# Fitting a nanobody to a DUF91 domain

An isoleucine on a strand near the end of the target's chain offers a binder both a greasy side chain and a backbone free for hydrogen bonding. The target is a DUF91 domain-containing protein from a marine sediment metagenome, and the binder is a nanobody.

Target sequence: MPQEFTHLLPLERPIWARYLAATTEEFLSLVYDLHLGEGAPVDPALSTGTQAIIAAVSRKRVDVIGETASSIIIFEVKPRAGMGAMGQLLNYRALYLRERRPTKPLRMMVVCERVEPDVTRTYGQYGIEIALV

Starting nanobody: QVQLQESGGGLVQAGGSLRLSCAKSGRFSRFHKVGWFRQAPGKEREFVAAINTVVESTNYADSVKGRFTILRDKGMNTAYLQMNSLEPEDTAVYYCAADVIIIGPEYSFAFWGQGTQVTVSS

Here is the predicted structure of the unmutated complex.
């Protein structure tokens, strides 16, 4: 069973579907729910199985990673693009660079159906693309 | 899939006016970023006008400033190019372009119409 949309929230799934129908990017791969980073600090007094579960569920989770011939795109899918998605994308970029050391340029994009007031300039300054679908 | 369809082209005498329309079909929700381009015979396609309503920007090529106006119908998914004071040098095929990426590379558009001919006679 493909997991492409099962990791997105119910409100995010139709947004991502609209983006896929509207993009001209030619994806070589799409990876959903990529976990990055070490996760939350874990109480060492817990069993090793419990520690592993807590670490796994608390690691940062990237909505979508798309690879094209020329780039890798970190996607965040939100009904509304705001400061939260910006912070998530910047953090995901830093973690991805550290853990994966890609040779292609790394891009960041929020896919959304609305944009909060007064954030678009800042998105542009940080090099984060916005797809409004 | 998204498709763009231009209309409103034709033959007009110098000094006249035309309004081009660009309608989209498919699942785009709105025309947030739209551009108009043109290509005269033997020349490269050139920028004419663009609007991005999310960042509230409107841009025109110097050759058309003051004569052309890009418009969007708020109640419909249609964009327009109002062309006034037309000159023979405006003769070209005019293309509408659009994209869902509203913050990203400037004047980069993913979707293009097939074009509509505008001919301005002297």
């Amino acid at each position: 069973m493909p997991q492409e949309f099962t990791h997105l929230l119910p409100l995010e799934r139709p947004i991502w579907a609209r983006y896929l129908a509207a993009t001209t990017e030619e994806f070589l791969s799409l990876v959903y729910d990529l976990h990055l980073g070490e996760g939350a600090p874990v109480d060492p007094a817990l069993s090793t199985g419990t520690q592993a579960i807590i670490a796994a569920v608390s690691r940062k989770r990237v909505d979508v990673i798309g690879e094209t011939a020329s780039s890798i795109i970190i996607f965040e899918v939100k009904p509304r693009a705001g400061m939260g998605a910006m912070g998530q994308l910047l953090n995901y970029r830093a973690l991805y660079l550290r853990e994966r050391r890609p040779t292609k340029p790394l891009r960041m994009m929020v896919v959304c159906e609305r944009v909060e007031p007064d954030v678009t300039r800042t998105y542009g300054q940080y090099g984060i693309e916005i797809a409004l679908v | 899939q998204v498709q763009l369809q231009e209309s409103g082209g034709g033959l007009v005498q110098a000094g006249g006016s035309l309004r081009l329309s660009c309608a989209k079909s498919g699942r785009f929700s709105r025309f947030h970023k739209v551009g108009w381009f043109r290509q005269a015979p033997g020349k490269e396609r050139e920028f004419v006008a663009a609007i991005n309503t999310v960042v509230e920007s409107t841009n025109y090529a110097d050759s058309v400033k003051g004569r052309f106006t890009i418009l969007r119908d708020k109640g419909m998914n249609t964009a327009y190019l109002q062309m006034n004071s037309l000159e023979p040098e405006d003769t070209a095929v005019y293309y509408c372009a659009a994209d869902v990426i509203i913050i990203g590379p400037e004047y980069s558009f993913a979707f293009w119409g097939q074009g509509t001919q505008v001919t301005v006679s002297s």

Numbering is sequential along each chain, without an antibody scheme. That isoleucine is target I130, and the nanobody's CDR3 loop hydrogen-bonds to its backbone and that of target L132. Each step mutates the baseline, the best nanobody so far. All structures and outcomes here are computed, and none is measured.

## 1. Positions 32, 102, 103 and 105

Binder H32 contacts target L132, I102 and I103 hold target I130, and P105 grazes target E129. What happens with H32->Y, I102->Y, I103->T and P105->H?

Predicted binding is far weaker, and the baseline stays. The variant has no reliable pose. Added bulk at 102 or polarity at 103 might disturb the strand pairing, but no mutation can be singled out.

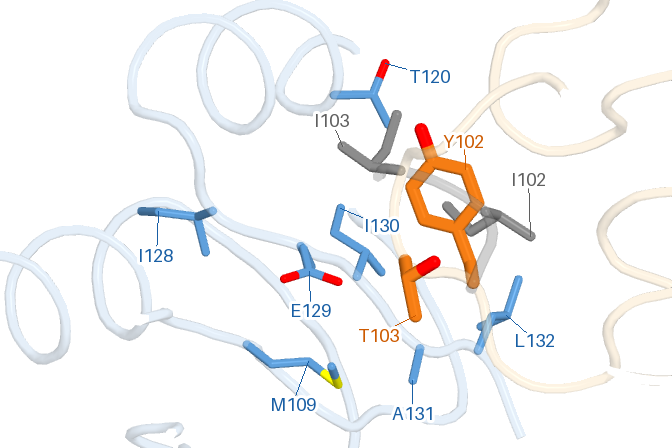
I103->T and I102->Y near target T120, I130 and L132, with the variant laid onto the earlier pose (old side chains gray, new orange, target blue). Throughout, dashed lines are the polar contacts of just the one model drawn; some don't hold up in repeat predictions, and the text doesn't count them.

## 2. Positions 33 and 103

Binder K33 has no lasting target contact, while I103 rests against target T120 and I130. How do K33->R and I103->V fare?

The pair is predicted to be tolerated, with no clear gain, and is not kept. R33 also stays off the target, V103 preserves the isoleucine's contacts, and binder I101 picks up target M109 and A131.

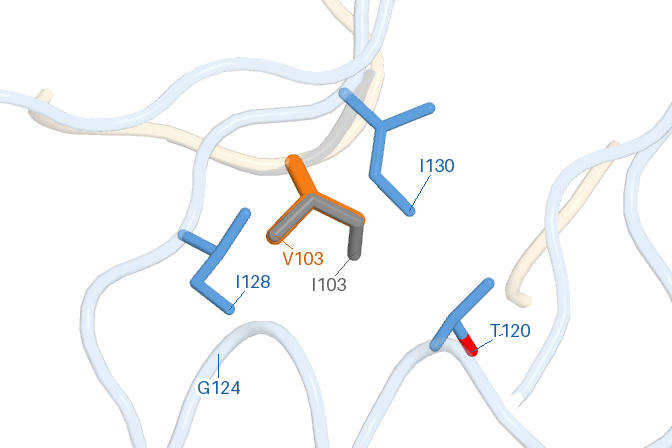
I103->V beside target T120 and I130.

## 3. Position 103

What does I103->V do alone, at that same spot against target T120 and I130?

It outperforms in silico and becomes the baseline. V103 keeps the backbone hydrogen bond and adds target Y123, while binder I101 again reaches target M109 and A131. Valine is shorter but still branched and suited to strands, so it may let the loop settle closer. K33->R apparently offset this benefit in step 2.

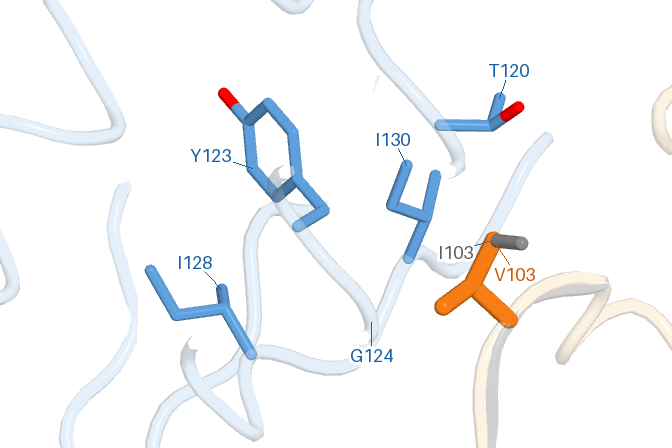
I103->V among target T120, Y123 and I130.

## 4. Positions 100 and 110

Binder V100 touches target A22 and V133 and bonds to the backbone of L132, while binder A110 meets target T24. Do V100->R and A110->S help?

Predicted affinity is lower, so both are dropped. The old contacts persist, and R100 adds a hydrogen bond to the backbone of target R18. However, binder V55 loses target T120 and binder I101 loses target M109, losses that may outweigh the new bond.

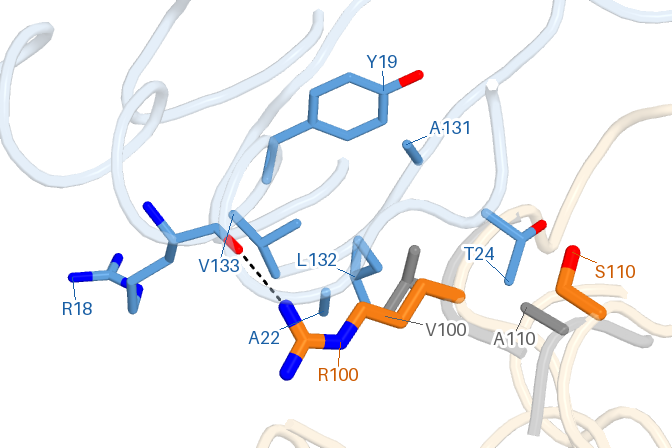
V100->R and A110->S near target R18, A22, T24 and V133.

## 5. Position 111

Binder F111 lies against target A22. What comes of adding a hydroxyl with F111->Y?

Predicted binding is about the same, and F111 stays. The tyrosine hydrogen-bonds to the backbone of target A22, but binder I101 slips off target M109 and A131. The changes may cancel, and a hydroxyl must also give up water to bond.

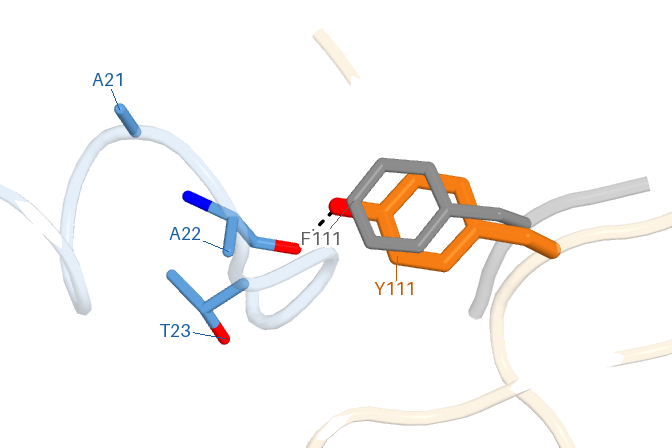
F111->Y beside target A22.

## 6. Positions 28, 54, 102 and 103

Binder F28 now lacks a steady contact, V54 skims target T120 and L132, and I102 and V103 pair with target I130. What follows from F28->L, V54->I, I102->F and V103->P?

The set is predicted to be severely damaging and is discarded. No dependable pose emerges. Proline has no backbone NH to donate, making it a plausible suspect, though the ring at 102 could also interfere.

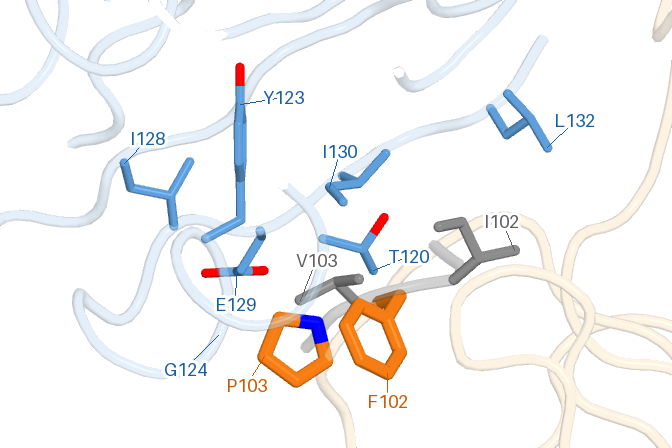
V103->P and I102->F near target Y123, I130 and L132.

## 7. Positions 28, 100, 102 and 110

Binder V100 and I102 line the target strand from I130 to V133, A110 meets target T24, and F28 has no regular partner. Where do F28->N, V100->R, I102->V and A110->S lead?

Predicted affinity is essentially unchanged, as is the baseline. V102 keeps the isoleucine's contacts, R100 retains the backbone bond but loses target A22, and N28 and S110 only brush the target. Since the other two mutations underperformed in step 4, F28->N or I102->V may be compensating.

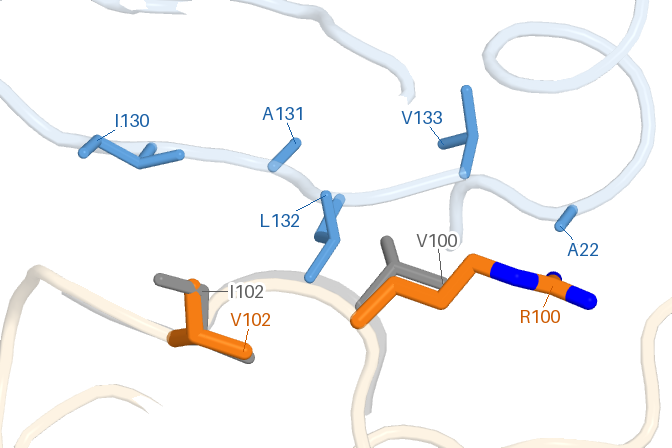
V100->R and I102->V along target I130, L132 and V133.

## 8. Positions 103 and 105

Binder V103 nestles among target T120, Y123 and I130, and P105 grazes target E129. Will V103->S and P105->I suit these spots?

They are predicted to weaken binding sharply, leaving no trustworthy pose, and neither is kept. Serine probably covers this largely nonpolar patch poorly, and losing proline may loosen the loop.

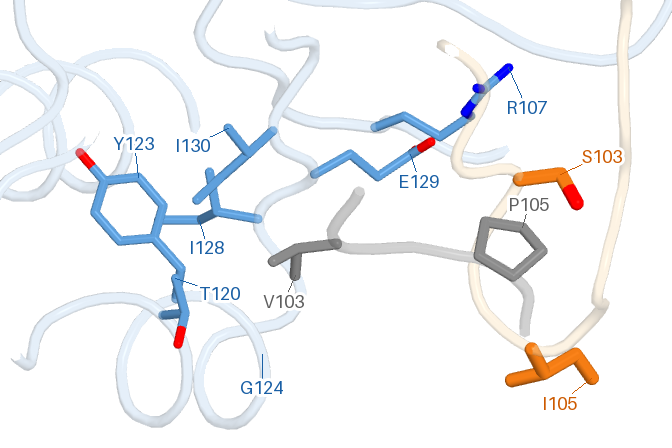
V103->S and P105->I near target Y123, E129 and I130, with the variant laid onto the earlier pose.

## 9. Positions 32 and 102

Binder H32 and I102 both lean on target L132, and I102 also holds target I130. What about H32->Y with I102->V?

The pair is predicted to be advantageous and forms the new baseline. Both residues keep their partners, while binder V55 and I101 lose contacts, so the contacts do not explain the gain. Tyrosine may cover the leucine better, but the credit cannot be divided.

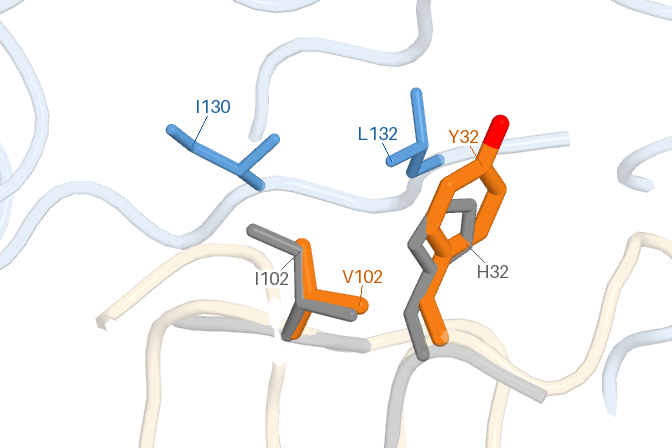
I102->V and H32->Y against target I130 and L132.

## 10. Positions 27 and 104

Binder R27 lies against the like-charged target R18, and G104 just reaches target E129. Does moving an arginine, through R27->N and G104->R, pay off?

The variant underperforms in silico and is set aside. R104 forms salt bridges with target E25 and E129 but sits near the positive target R107. N27 loses hold of the target, and binder V103 leaves target T120. Repulsion, lost glycine flexibility or the missing R27 contact could outweigh the bridges.

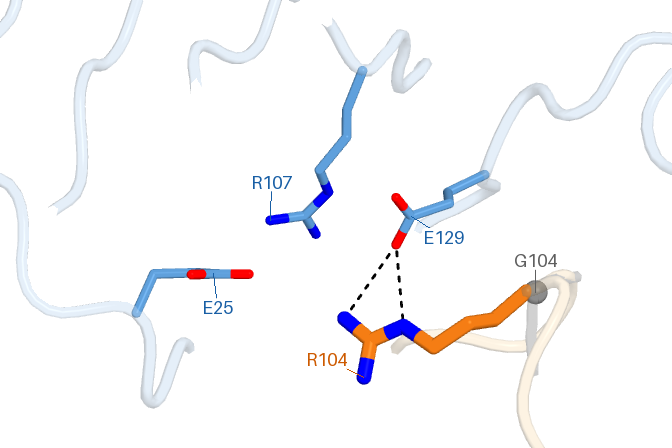
G104->R among target E25, R107 and E129.

## 11. Position 105

Binder P105 makes only glancing contact with target E129. How does P105->Y compare?

Predicted binding is weaker, so proline remains. Tyrosine lies more fully against target E129, but binder V103 loses target T120, and binder A110 and F111 lose target T24. Proline's rigidity probably helps position the rest of CDR3.

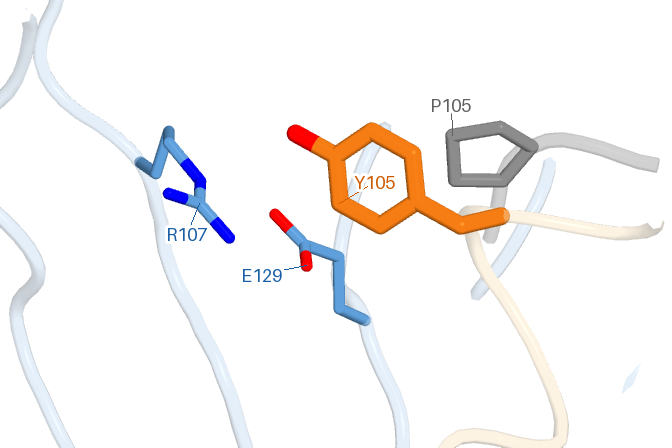
P105->Y near target R107 and E129.

## 12. Positions 28, 29, 100 and 108

Binder S29 and V100 each touch target V133 and bond to the backbone of L132. Binder F28 skims target A22, and S108 has no steady partner. What do F28->N, S29->I, V100->F and S108->K bring?

Together they are predicted to strengthen binding, and all are carried forward. F100 keeps the backbone bond and spans target Y19, A22, T23, A131 and V133. I29 only brushes target A22, and N28 and K108 make no lasting contact. Filling the space between helix and strand with a ring is the likeliest benefit, though it is not tested alone.

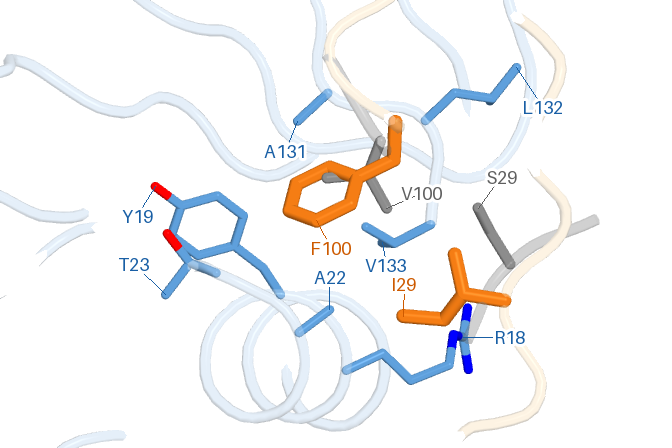
V100->F and S29->I near target Y19, A22, T23 and V133.

## 13. Positions 29 and 100

Binder I29 brushes target A22, and F100 sits between target Y19 and V133. What is the effect of I29->S and F100->R?

Predicted affinity is much lower, no convincing pose is found, and the baseline holds. Arginine here accompanied a smaller loss in step 4 and none in step 7, so giving up the ring may matter more than gaining a charge. I29->S could contribute too.

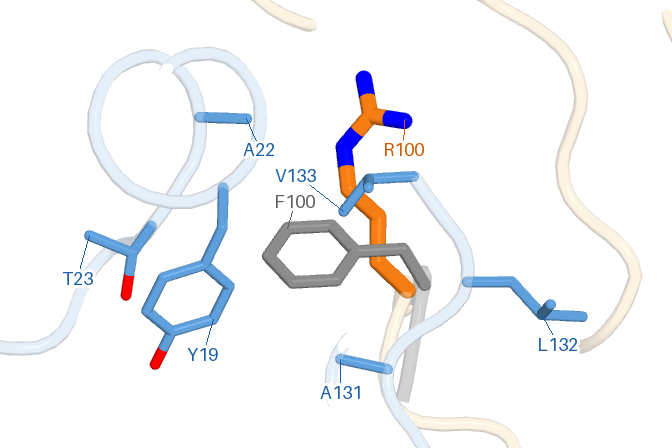
F100->R near target Y19, A22 and V133.

## 14. Positions 31 and 110

Binder F31 makes no steady target contact, and A110 lightly touches target T24. Do F31->L and A110->S matter?

Predicted binding is stronger, and both join the baseline. Neither gains a contact itself, but binder R27, I29 and P105 settle against target A22, V133 and E129, respectively. The effect is probably indirect, through loop shape.

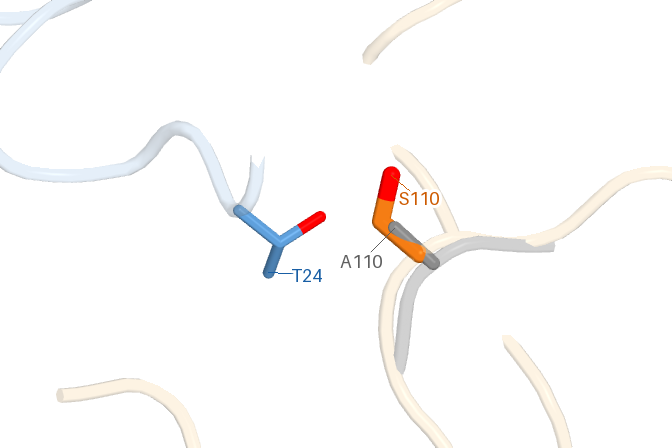
A110->S beside target T24.

## 15. Positions 32 and 111

Binder Y32 covers target L132, and F111 rests on target T24. What happens when Y32->A and F111->L replace these rings?

The variant underperforms badly in silico and is not adopted. A32 scarcely reaches the leucine, L111 loses contact, and binder R27 leaves target A21 and A22. A new bond from binder R30 to the backbone of target E113 seems a poor substitute for that surface.

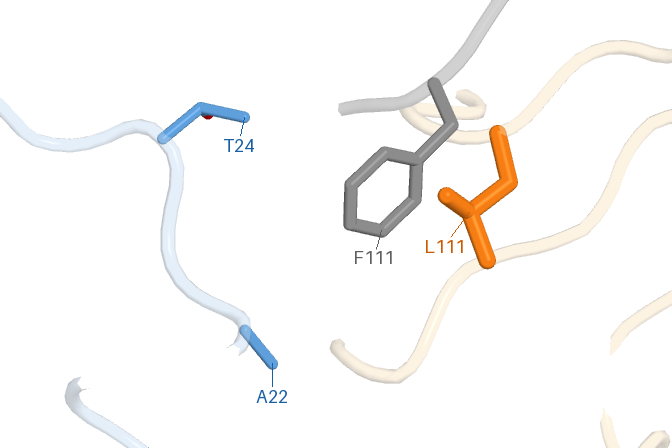
F111->L near target A22 and T24.

## 16. Positions 32 and 100

Binder Y32 meets target L132, while F100 bridges the target's helix and strand. How do Y32->K and F100->N play out?

They are predicted to be highly damaging and are rejected. The pose shifts, with K32 forming a salt bridge to target E67 and N100 bonding to the backbones of target L28 and L30. Polar side chains presumably cannot hold the original hydrophobic site.

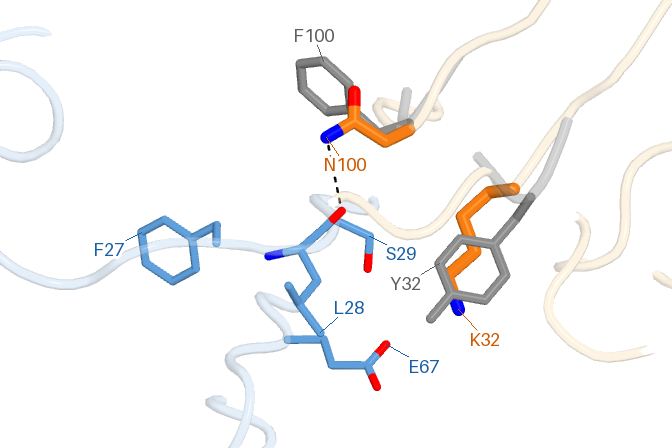
F100->N and Y32->K near target L28, S29 and E67, with the old binder laid onto the new pose.

## What the target wants

The best design comes from step 14 and has a confidently modelled interface, with far stronger predicted binding than the start.

Final nanobody: QVQLQESGGGLVQAGGSLRLSCAKSGRNIRLYKVGWFRQAPGKEREFVAAINTVVESTNYADSVKGRFTILRDKGMNTAYLQMNSLEPEDTAVYYCAADFIVVGPEYKFSFWGQGTQVTVSS

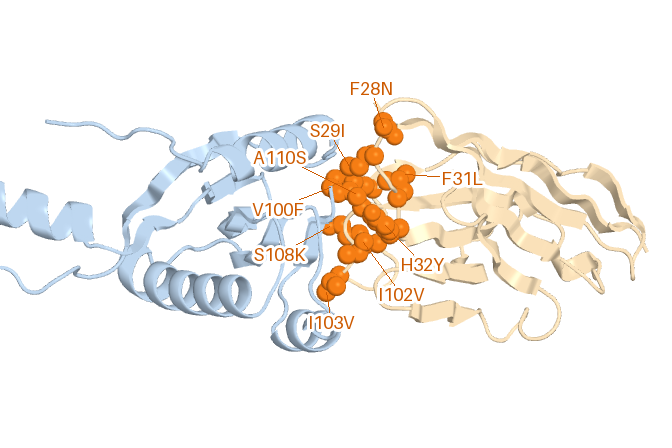
The final complex, with the target pale blue, the binder pale orange and side chains that differ from the start as orange spheres.

The predictions favor a CDR3 whose positions 100, 102 and 103 hydrogen-bond to the backbone of target I130 and L132. They favor small, branched, nonpolar side chains at 102 and 103, with valine at 103 the only gain shown in isolation. Binder I101 adds hydrophobic contact with target M109 and A131.

Around this core, the favored design has aromatic rings at 100 between helix and strand, at 32 over target L132, and at 111 by target T24. It also keeps R27 against target A21 and A22, and proline at 105.

The predictions argue against tyrosine at 105 and, less directly because these mutations came in groups, against rings at 102, polar residues or proline at 103, and giving up the rings at 32 and 100. New salt bridges or hydrogen bonds that come at the cost of existing nonpolar contacts bring no predicted gain.